# Minibinder mutations against an SMI1/KNR4 family protein

The target is an SMI1/KNR4 family protein from Gammaproteobacteria.

Target sequence: MSMKNSNSILPLPEHPNEYGQDENWPLIDGQRSFPKDYIDFITQYGTGRLADFITIFNPFSKDDNLNFFRQKEWIIEDFQSFVDSDPDYYPFILYPDTNGLLPIGVTDNGDYIFWVASSDNSDLWNIAVIAARAPEVEYRKENFSDFLEGVLSKTIKCVSFPDSFPSKKIEFSSF

Starting binder sequence: VTREEIRAALDRANLSARNFFRYLANQYIDELRAGLLPHFIEYAKHLLAVGLKRPVEDVTDEDVIFAAEEMAAR

Structure prediction before any mutation:
Amino acid sequence: MSMKNSNSILPLPEHPNEYGQDENWPLIDGQRSFPKDYIDFITQYGTGRLADFITIFNPFSKDDNLNFFRQKEWIIEDFQSFVDSDPDYYPFILYPDTNGLLPIGVTDNGDYIFWVASSDNSDLWNIAVIAARAPEVEYRKENFSDFLEGVLSKTIKCVSFPDSFPSKKIEFSSF
Amino acid sequence: VTREEIRAALDRANLSARNFFRYLANQYIDELRAGLLPHFIEYAKHLLAVGLKRPVEDVTDEDVIFAAEEMAAR
Repeated sequence: MSMKNSNSILPLPEHPNEYGQDENWPLIDGQRSFPKDYIDFITQYGTGRLADFITIFNPFSKDDNLNFFRQKEWIIEDFQSFVDSDPDYYPFILYPDTNGLLPIGVTDNGDYIFWVASSDNSDLWNIAVIAARAPEVEYRKENFSDFLEGVLSKTIKCVSFPDSFPSKKIEFSSF
Repeated sequence: VTREEIRAALDRANLSARNFFRYLANQYIDELRAGLLPHFIEYAKHLLAVGLKRPVEDVTDEDVIFAAEEMAAR
């Protein structure tokens, strides 16, 4: 999310938490960098809840429920369990496989937000969403920042999200 | 499956799974009790089965309802 476009749609918090000050950014799995737009988002906003609905995992969070690496491990393990139980019904491709789903966030309804790891260049990764109520994957054509800007400005519609999203209250609440 | 086992499974669940059970209670508890929404129930059973370390066949509709109500009460 570019600094200008993000700030006009989603105001910056006064005191962002866990925004990576004085931290070296880790690699996702020792090899791949995080996308630049995601780095910019975390650096500006830190850990918190976006538009009273979306929580984006943060590699610098000290809370296991919000930490990117901890949540990646948990969610992939759960999804592997789904695939193992019924691969025809849960035909998920999971990170680090090519085009595998890499968890990056959750909604208040229990929807999962992912990157689709389509290449070694993480700046090319687009968003996917799985609504908790169904195993079908909603593949998006937007990267992280374009997806967030689009759903918040209502210029794109994520079918997996409620029709009422976003509400009138578009803010970032730091944790 | 006991209620204490379900509570422990919810404590081990990731944030998205816990959010889903709360969402079920807040939005769909009457439909769940009526035996409607089979895809929601099946998905919820898989989430609980992972935390319980049990096959999904061991998880009942009543277990799902209890889990949803438990998460909404927290």

None of these binders has been made or assayed; every structure and outcome is computed.

## Step 1

Q: The template, meaning the best design so far, is the starting binder. Is p.Leu15Phe with p.Phe40Trp predicted to enhance affinity, reduce it, or be neutral?

A: Predicted affinity falls sharply. In the template, Leu15 of helix 2 rests on target Val106, and Phe40 of helix 3 on target Arg133. Both side chains grow, so crowding is possible, but the variant cannot be placed reliably enough to tell.

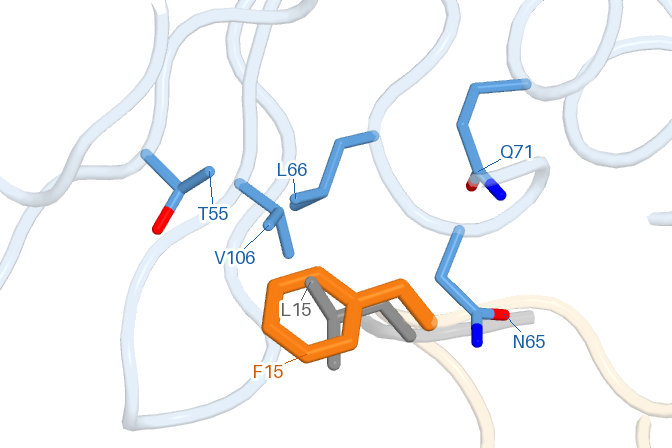
The p.Leu15Phe site, with the old side chain gray, the new one orange, and target residues including Leu66 and Val106 blue. Each close-up shows one of several predicted models, with close polar atoms joined by dashes; the text counts only contacts that most of the models share.

## Step 2

Q: Which tag fits the prediction for p.Phe20Met with p.Tyr23Phe: better, worse or tie?

A: Worse. On helix 2, Phe20 meets target Ala132 and Tyr23 meets target Asn109. The mutations remove a ring and a hydroxyl respectively, but an uncertain binding pose leaves the cause open.

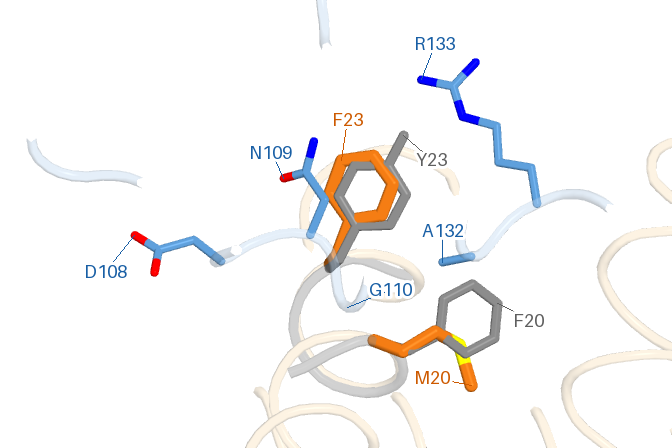
Mutations p.Phe20Met and p.Tyr23Phe beside target Asn109, Ala132 and Arg133.

## Step 3

Q: Claim: p.Asn19Ile with p.Val50Gln improves predicted binding over the template. Agree or disagree?

A: Disagree; predicted binding is worse. The template's Asn19 hydrogen-bonds to the backbone of target Thr107, while its Val50, in helix 3, only grazes target Asp78 and Ser81. The new contacts are uncertain, but isoleucine's side chain cannot supply that hydrogen bond, a plausible cost.

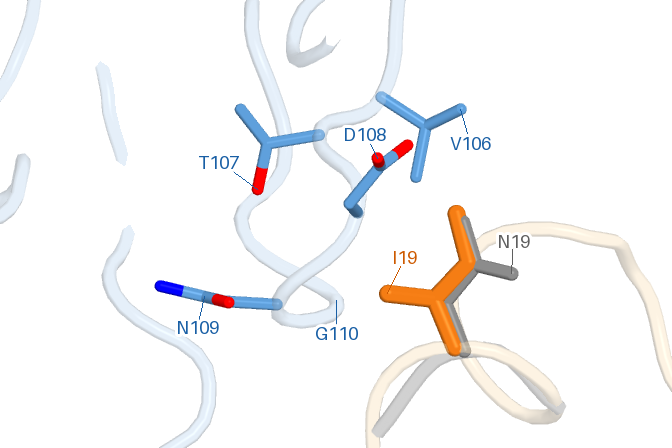
Mutation p.Asn19Ile, overlaid on the template's pose, near target Thr107 and Asp108.

## Step 4

Q: Would p.Asn19Gln with p.Tyr23Thr likely compromise the binder's hold?

A: Yes, severely, by prediction. Glutamine keeps the amide but may overshoot the backbone of target Thr107, and threonine lacks the ring that lay against target Asn109. No dependable pose supports either inference.

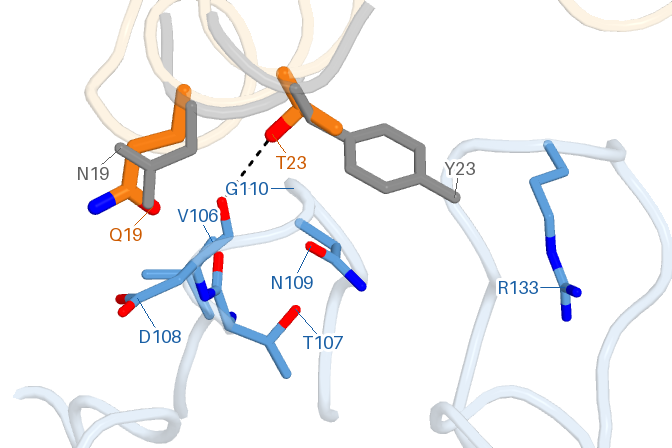
Mutations p.Asn19Gln and p.Tyr23Thr with target Thr107, Asp108 and Asn109.

## Step 5

Q: Is p.Ala17Met with p.Tyr43Val best classified as affinity-enhancing, affinity-reducing or neutral?

A: Affinity-reducing, as modelled. Ala17 in helix 2 skims target Tyr112, while Tyr43 in helix 3 lies against target Phe82 and Ala132. Added bulk at 17 or lost coverage at 43 could be responsible; the variant's placement is unresolved.

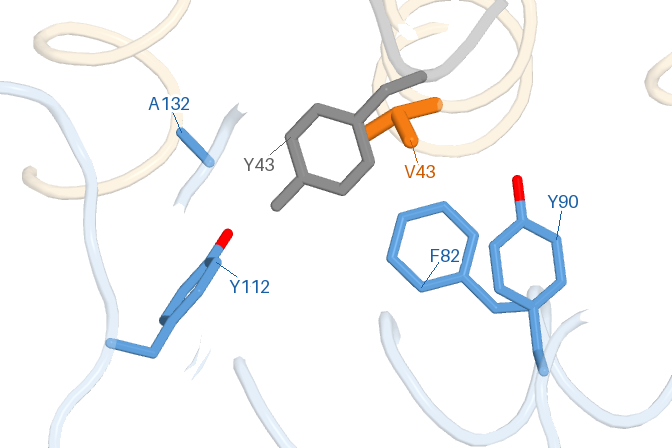
Mutation p.Tyr43Val among target Phe82, Tyr90 and Ala132.

## Step 6

Q: Better, worse or tie: how should p.Leu15His, p.Phe20Tyr and p.Leu47Pro together be tagged?

A: Worse, by a wide predicted margin. The original side chains touch target Val106, Ala132 and Phe82, respectively. No trustworthy pose emerges, but histidine and tyrosine add polarity at nonpolar contacts, and proline may disrupt helix 3.

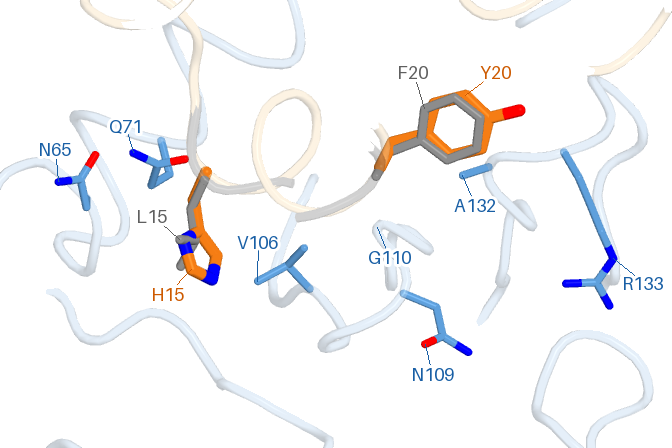
Mutations p.Phe20Tyr and p.Leu15His, overlaid on the template's pose, near target Ala132 and Val106.

## Step 7

Q: Claim: p.Leu15Gln with p.Phe20Ile makes a better binder than the template. Agree or disagree?

A: Disagree; it is expected to bind far worse. Polar glutamine seems a poor partner for target Val106, and branched isoleucine may fit differently against target Ala132. With the new geometry unclear, neither can be singled out. The starting binder remains the template.

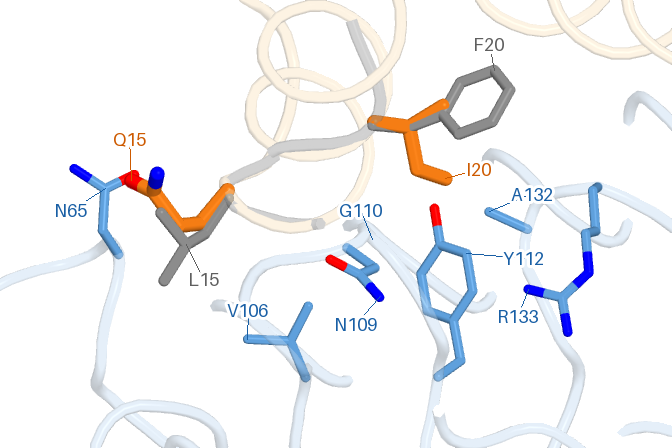
Mutations p.Phe20Ile and p.Leu15Gln, superimposed on the template's pose, beside target Ala132 and Val106.

## Step 8

Q: Would p.Asn14Met with p.Phe20Leu likely loosen the binder's grip?

A: Unlikely; the predicted grip stays about the same. Binder loop residue 14 gives up its hydrogen bond to target Asp78 but spreads across target Trp74, Ile75, Asp78 and Tyr112, perhaps an even trade. The binder's Leu20 still reaches target Ala132, suggesting that a ring is unnecessary there. Neither mutation is kept.

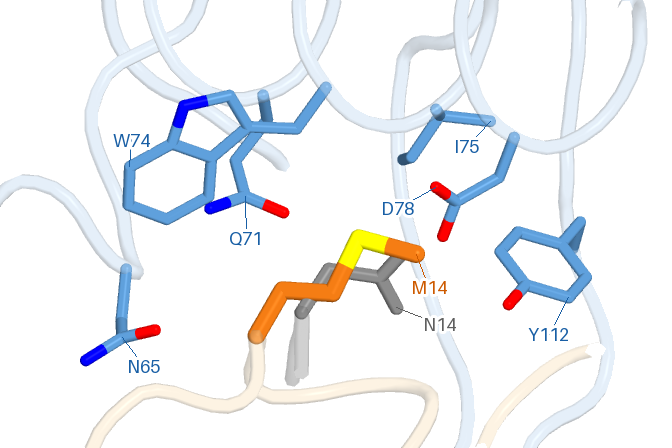
Mutation p.Asn14Met with target Trp74, Ile75, Asp78 and Tyr112.

## Step 9

Q: Does p.Phe40Glu with p.Leu47His enhance affinity, reduce it, or leave it unchanged?

A: It enhances computed affinity. On helix 3, Glu40 retains the contact with target Arg133 and adds a salt bridge, while His47 keeps target Phe82 and reaches target Tyr112. The binder's Tyr23 and Tyr28 also engage that arginine. Charge pairing and broader aromatic contact may both help, and both mutations enter the template.

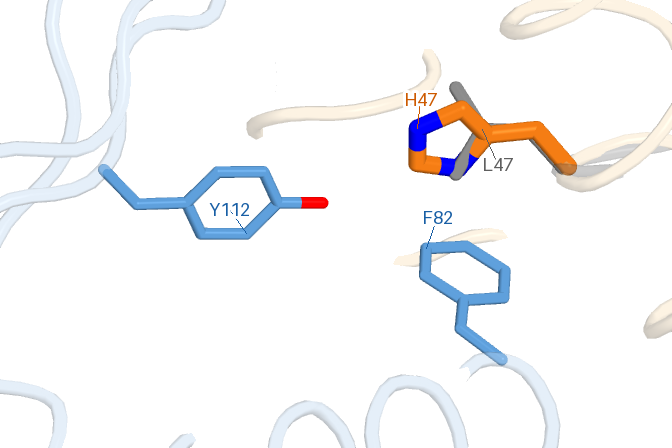
Mutation p.Leu47His beside target Phe82 and Tyr112.

## Step 10

Q: Which tag suits p.Ser16Ala with p.His39Arg: better, worse or tie?

A: Better, in the prediction. In helix 2, Ala16 loses serine's hydrogen bond to the backbone of target Gly110 but nestles against target Val106, Gly110 and Tyr112. In helix 3, His39 hardly reaches target Tyr89, whereas Arg39 forms a salt bridge with target Glu136. A snug methyl group and complementary charge are both plausible gains. Both mutations carry forward.

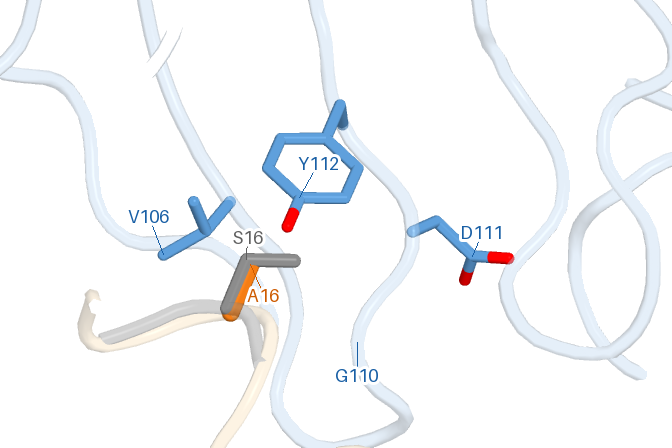
Mutation p.Ser16Ala among target Val106, Gly110 and Tyr112.

## Step 11

Q: Claim: p.Ala13Leu with p.Tyr43Ile outperforms the template. Agree or disagree?

A: Agree; modelled binding improves. Binder loop residue 13 only brushes target Trp74, before and after. The binder's Ile43 keeps target Arg133 and Ala134 but gives up target Phe82, Tyr90, Ala132 and Pro135, and its His46 loses a hydrogen bond to target Tyr90. These contacts do not explain the gain. The variant becomes the template.

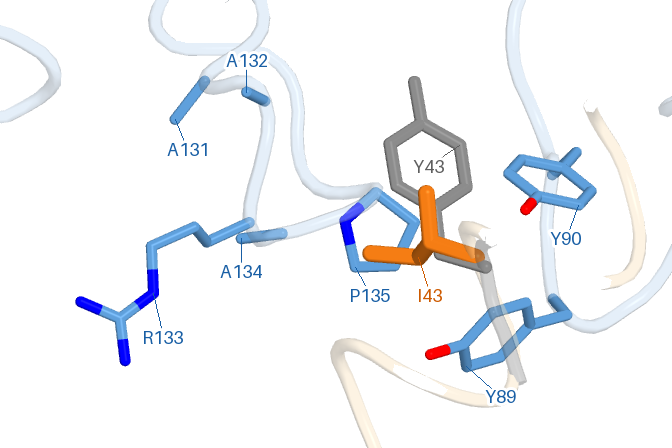
Mutation p.Tyr43Ile near target Tyr90, Arg133, Ala134 and Pro135.

## Step 12

Q: Would p.Leu15Phe with p.Glu40Phe likely compromise the hold on the target?

A: Yes, a weaker hold is predicted. The binder's Phe15 keeps target Val106 and adds target Asn65, Leu66 and Gln71. However, its Phe40 cannot form the salt bridge to target Arg133, and its Tyr28 loses a hydrogen bond to that arginine. These losses may outweigh the added contacts, though phenylalanine at 15 could itself be unfavorable.

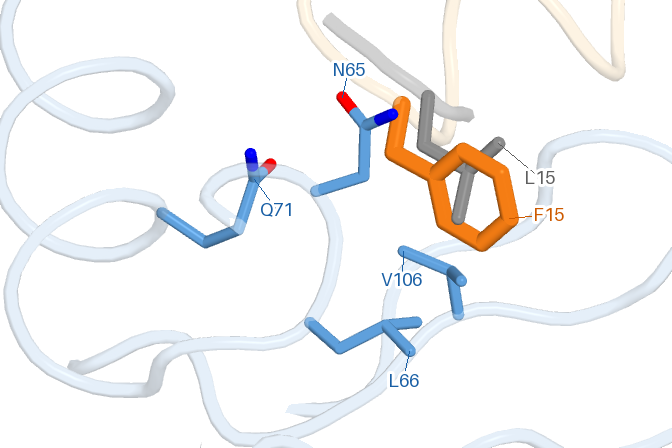
Mutation p.Leu15Phe with target Asn65, Leu66, Gln71 and Val106.

## Step 13

Q: Are p.Phe20Gly, p.Ala25Gly and p.Ile43Tyr together affinity-enhancing, affinity-reducing or neutral?

A: Affinity-enhancing, by prediction. The binder's restored Tyr43 extends beyond target Arg133 and Ala134 to target Phe79, Tyr90 and Pro135. Its Gly20 surrenders contact with target Ala132 and Arg133, while its Tyr23 now reaches that alanine. Residue 25 in helix 2 has no lasting target contact either way. Removing the ring at 20 may let the tyrosines settle, although no mutation is isolated. All three are kept.

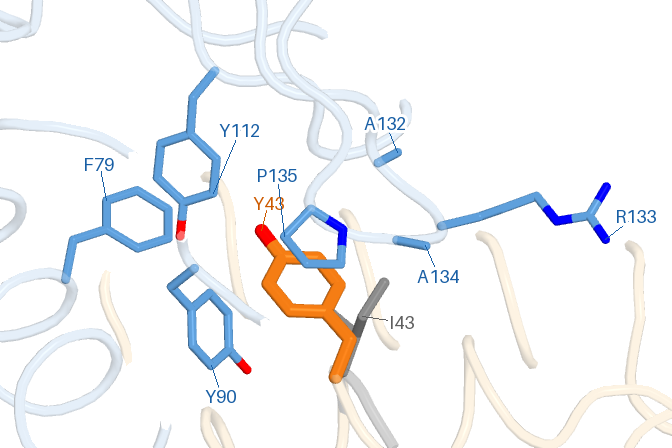
Mutation p.Ile43Tyr among target Phe79, Tyr90, Arg133 and Pro135.

## Step 14

Q: How should p.Arg12Phe with p.Leu24Asp be tagged: better, worse or tie?

A: Far worse, as computed. Residue 12 in helix 1 stays at the fringe of target Trp74, and residue 24 in helix 2 at the fringe of target Arg133, forming no salt bridge. The binder's Tyr23 loses target Ala132, and its Tyr28 loses the hydrogen bond to target Arg133. Aspartate suits helices poorly and may unsettle the one carrying these tyrosines.

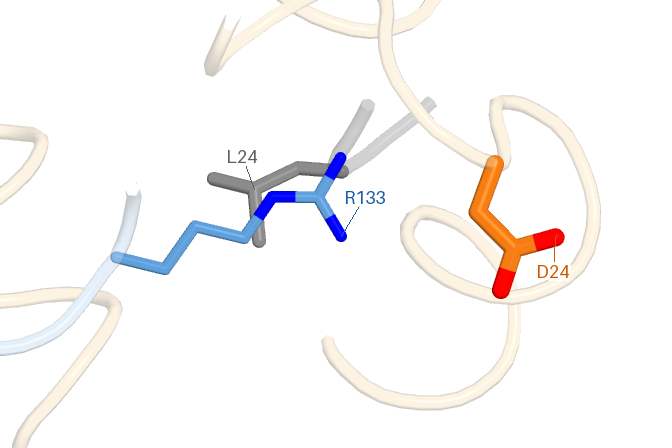
Mutation p.Leu24Asp near target Arg133, with the template overlaid on the new pose.

## Step 15

Q: Claim: p.Asn14Ile with p.Tyr43His gives a better binder than the template. Agree or disagree?

A: Disagree; it is predicted to bind worse. The binder's Ile14 touches target Trp74, Ile75 and Tyr112 but forfeits hydrogen bonds to target Asp78 and Tyr112. Its His43 gains a hydrogen bond to target Tyr90 but loses target Phe79 and Arg133. Either loss could matter, although step 8 suggests that position 14 can manage without hydrogen bonding.

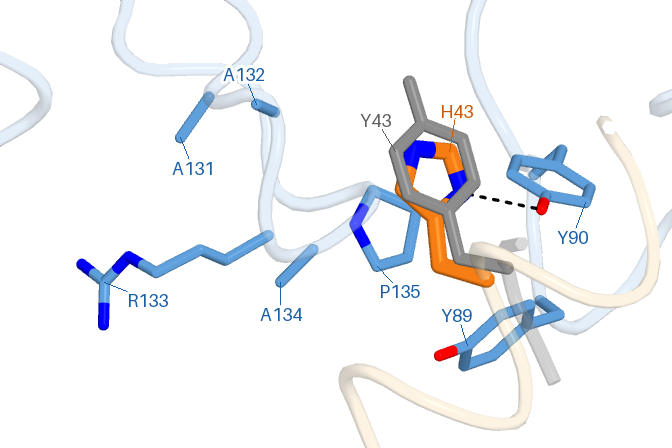
Mutation p.Tyr43His beside target Tyr90, Ala134 and Pro135.

## What the predictions favor

The best design comes from step 13 and ranks far above the start. It carries p.Ala13Leu, p.Ser16Ala, p.Phe20Gly, p.Ala25Gly, p.His39Arg, p.Phe40Glu and p.Leu47His, and its interface is modelled with confidence.

Final sequence: VTREEIRAALDRLNLAARNGFRYLGNQYIDELRAGLLPREIEYAKHHLAVGLKRPVEDVTDEDVIFAAEEMAAR

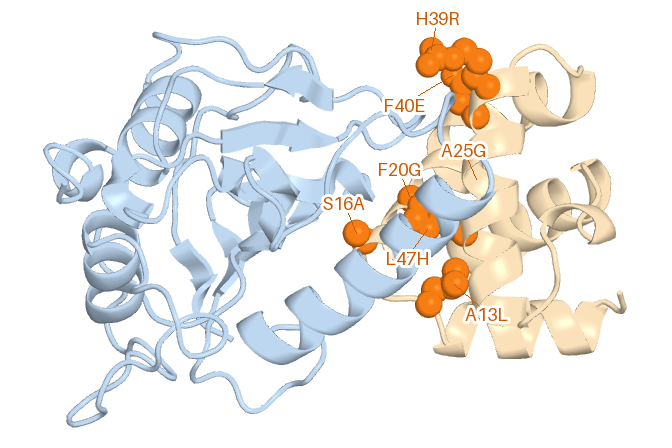
The final complex, with the target pale blue, the binder pale orange, and side chains that differ from the start as orange spheres.

On binder helix 3, the predictions favor complementary charges: Arg39 for target Glu136, and Glu40 for target Arg133. Rings cover the target's aromatic patch, with Tyr43 on target Phe79 and Tyr90, and His46 and His47 on target Phe82.

On helix 2, they favor aliphatic Leu15 and small Ala16 against target Val106, and Tyr23 and Tyr28 around target Arg133; position 20 needs no bulk. The binder's amides supply hydrogen bonds, Asn19 to the backbone of target Thr107 and loop residue Asn14 to target Asp78 and Tyr112.

Because the mutations come in groups, individual cautions are tentative. The predictions argue against replacing binder Leu15, Asn19 or Tyr23, removing the charge at 40, or placing aspartate at 24 or proline at 47.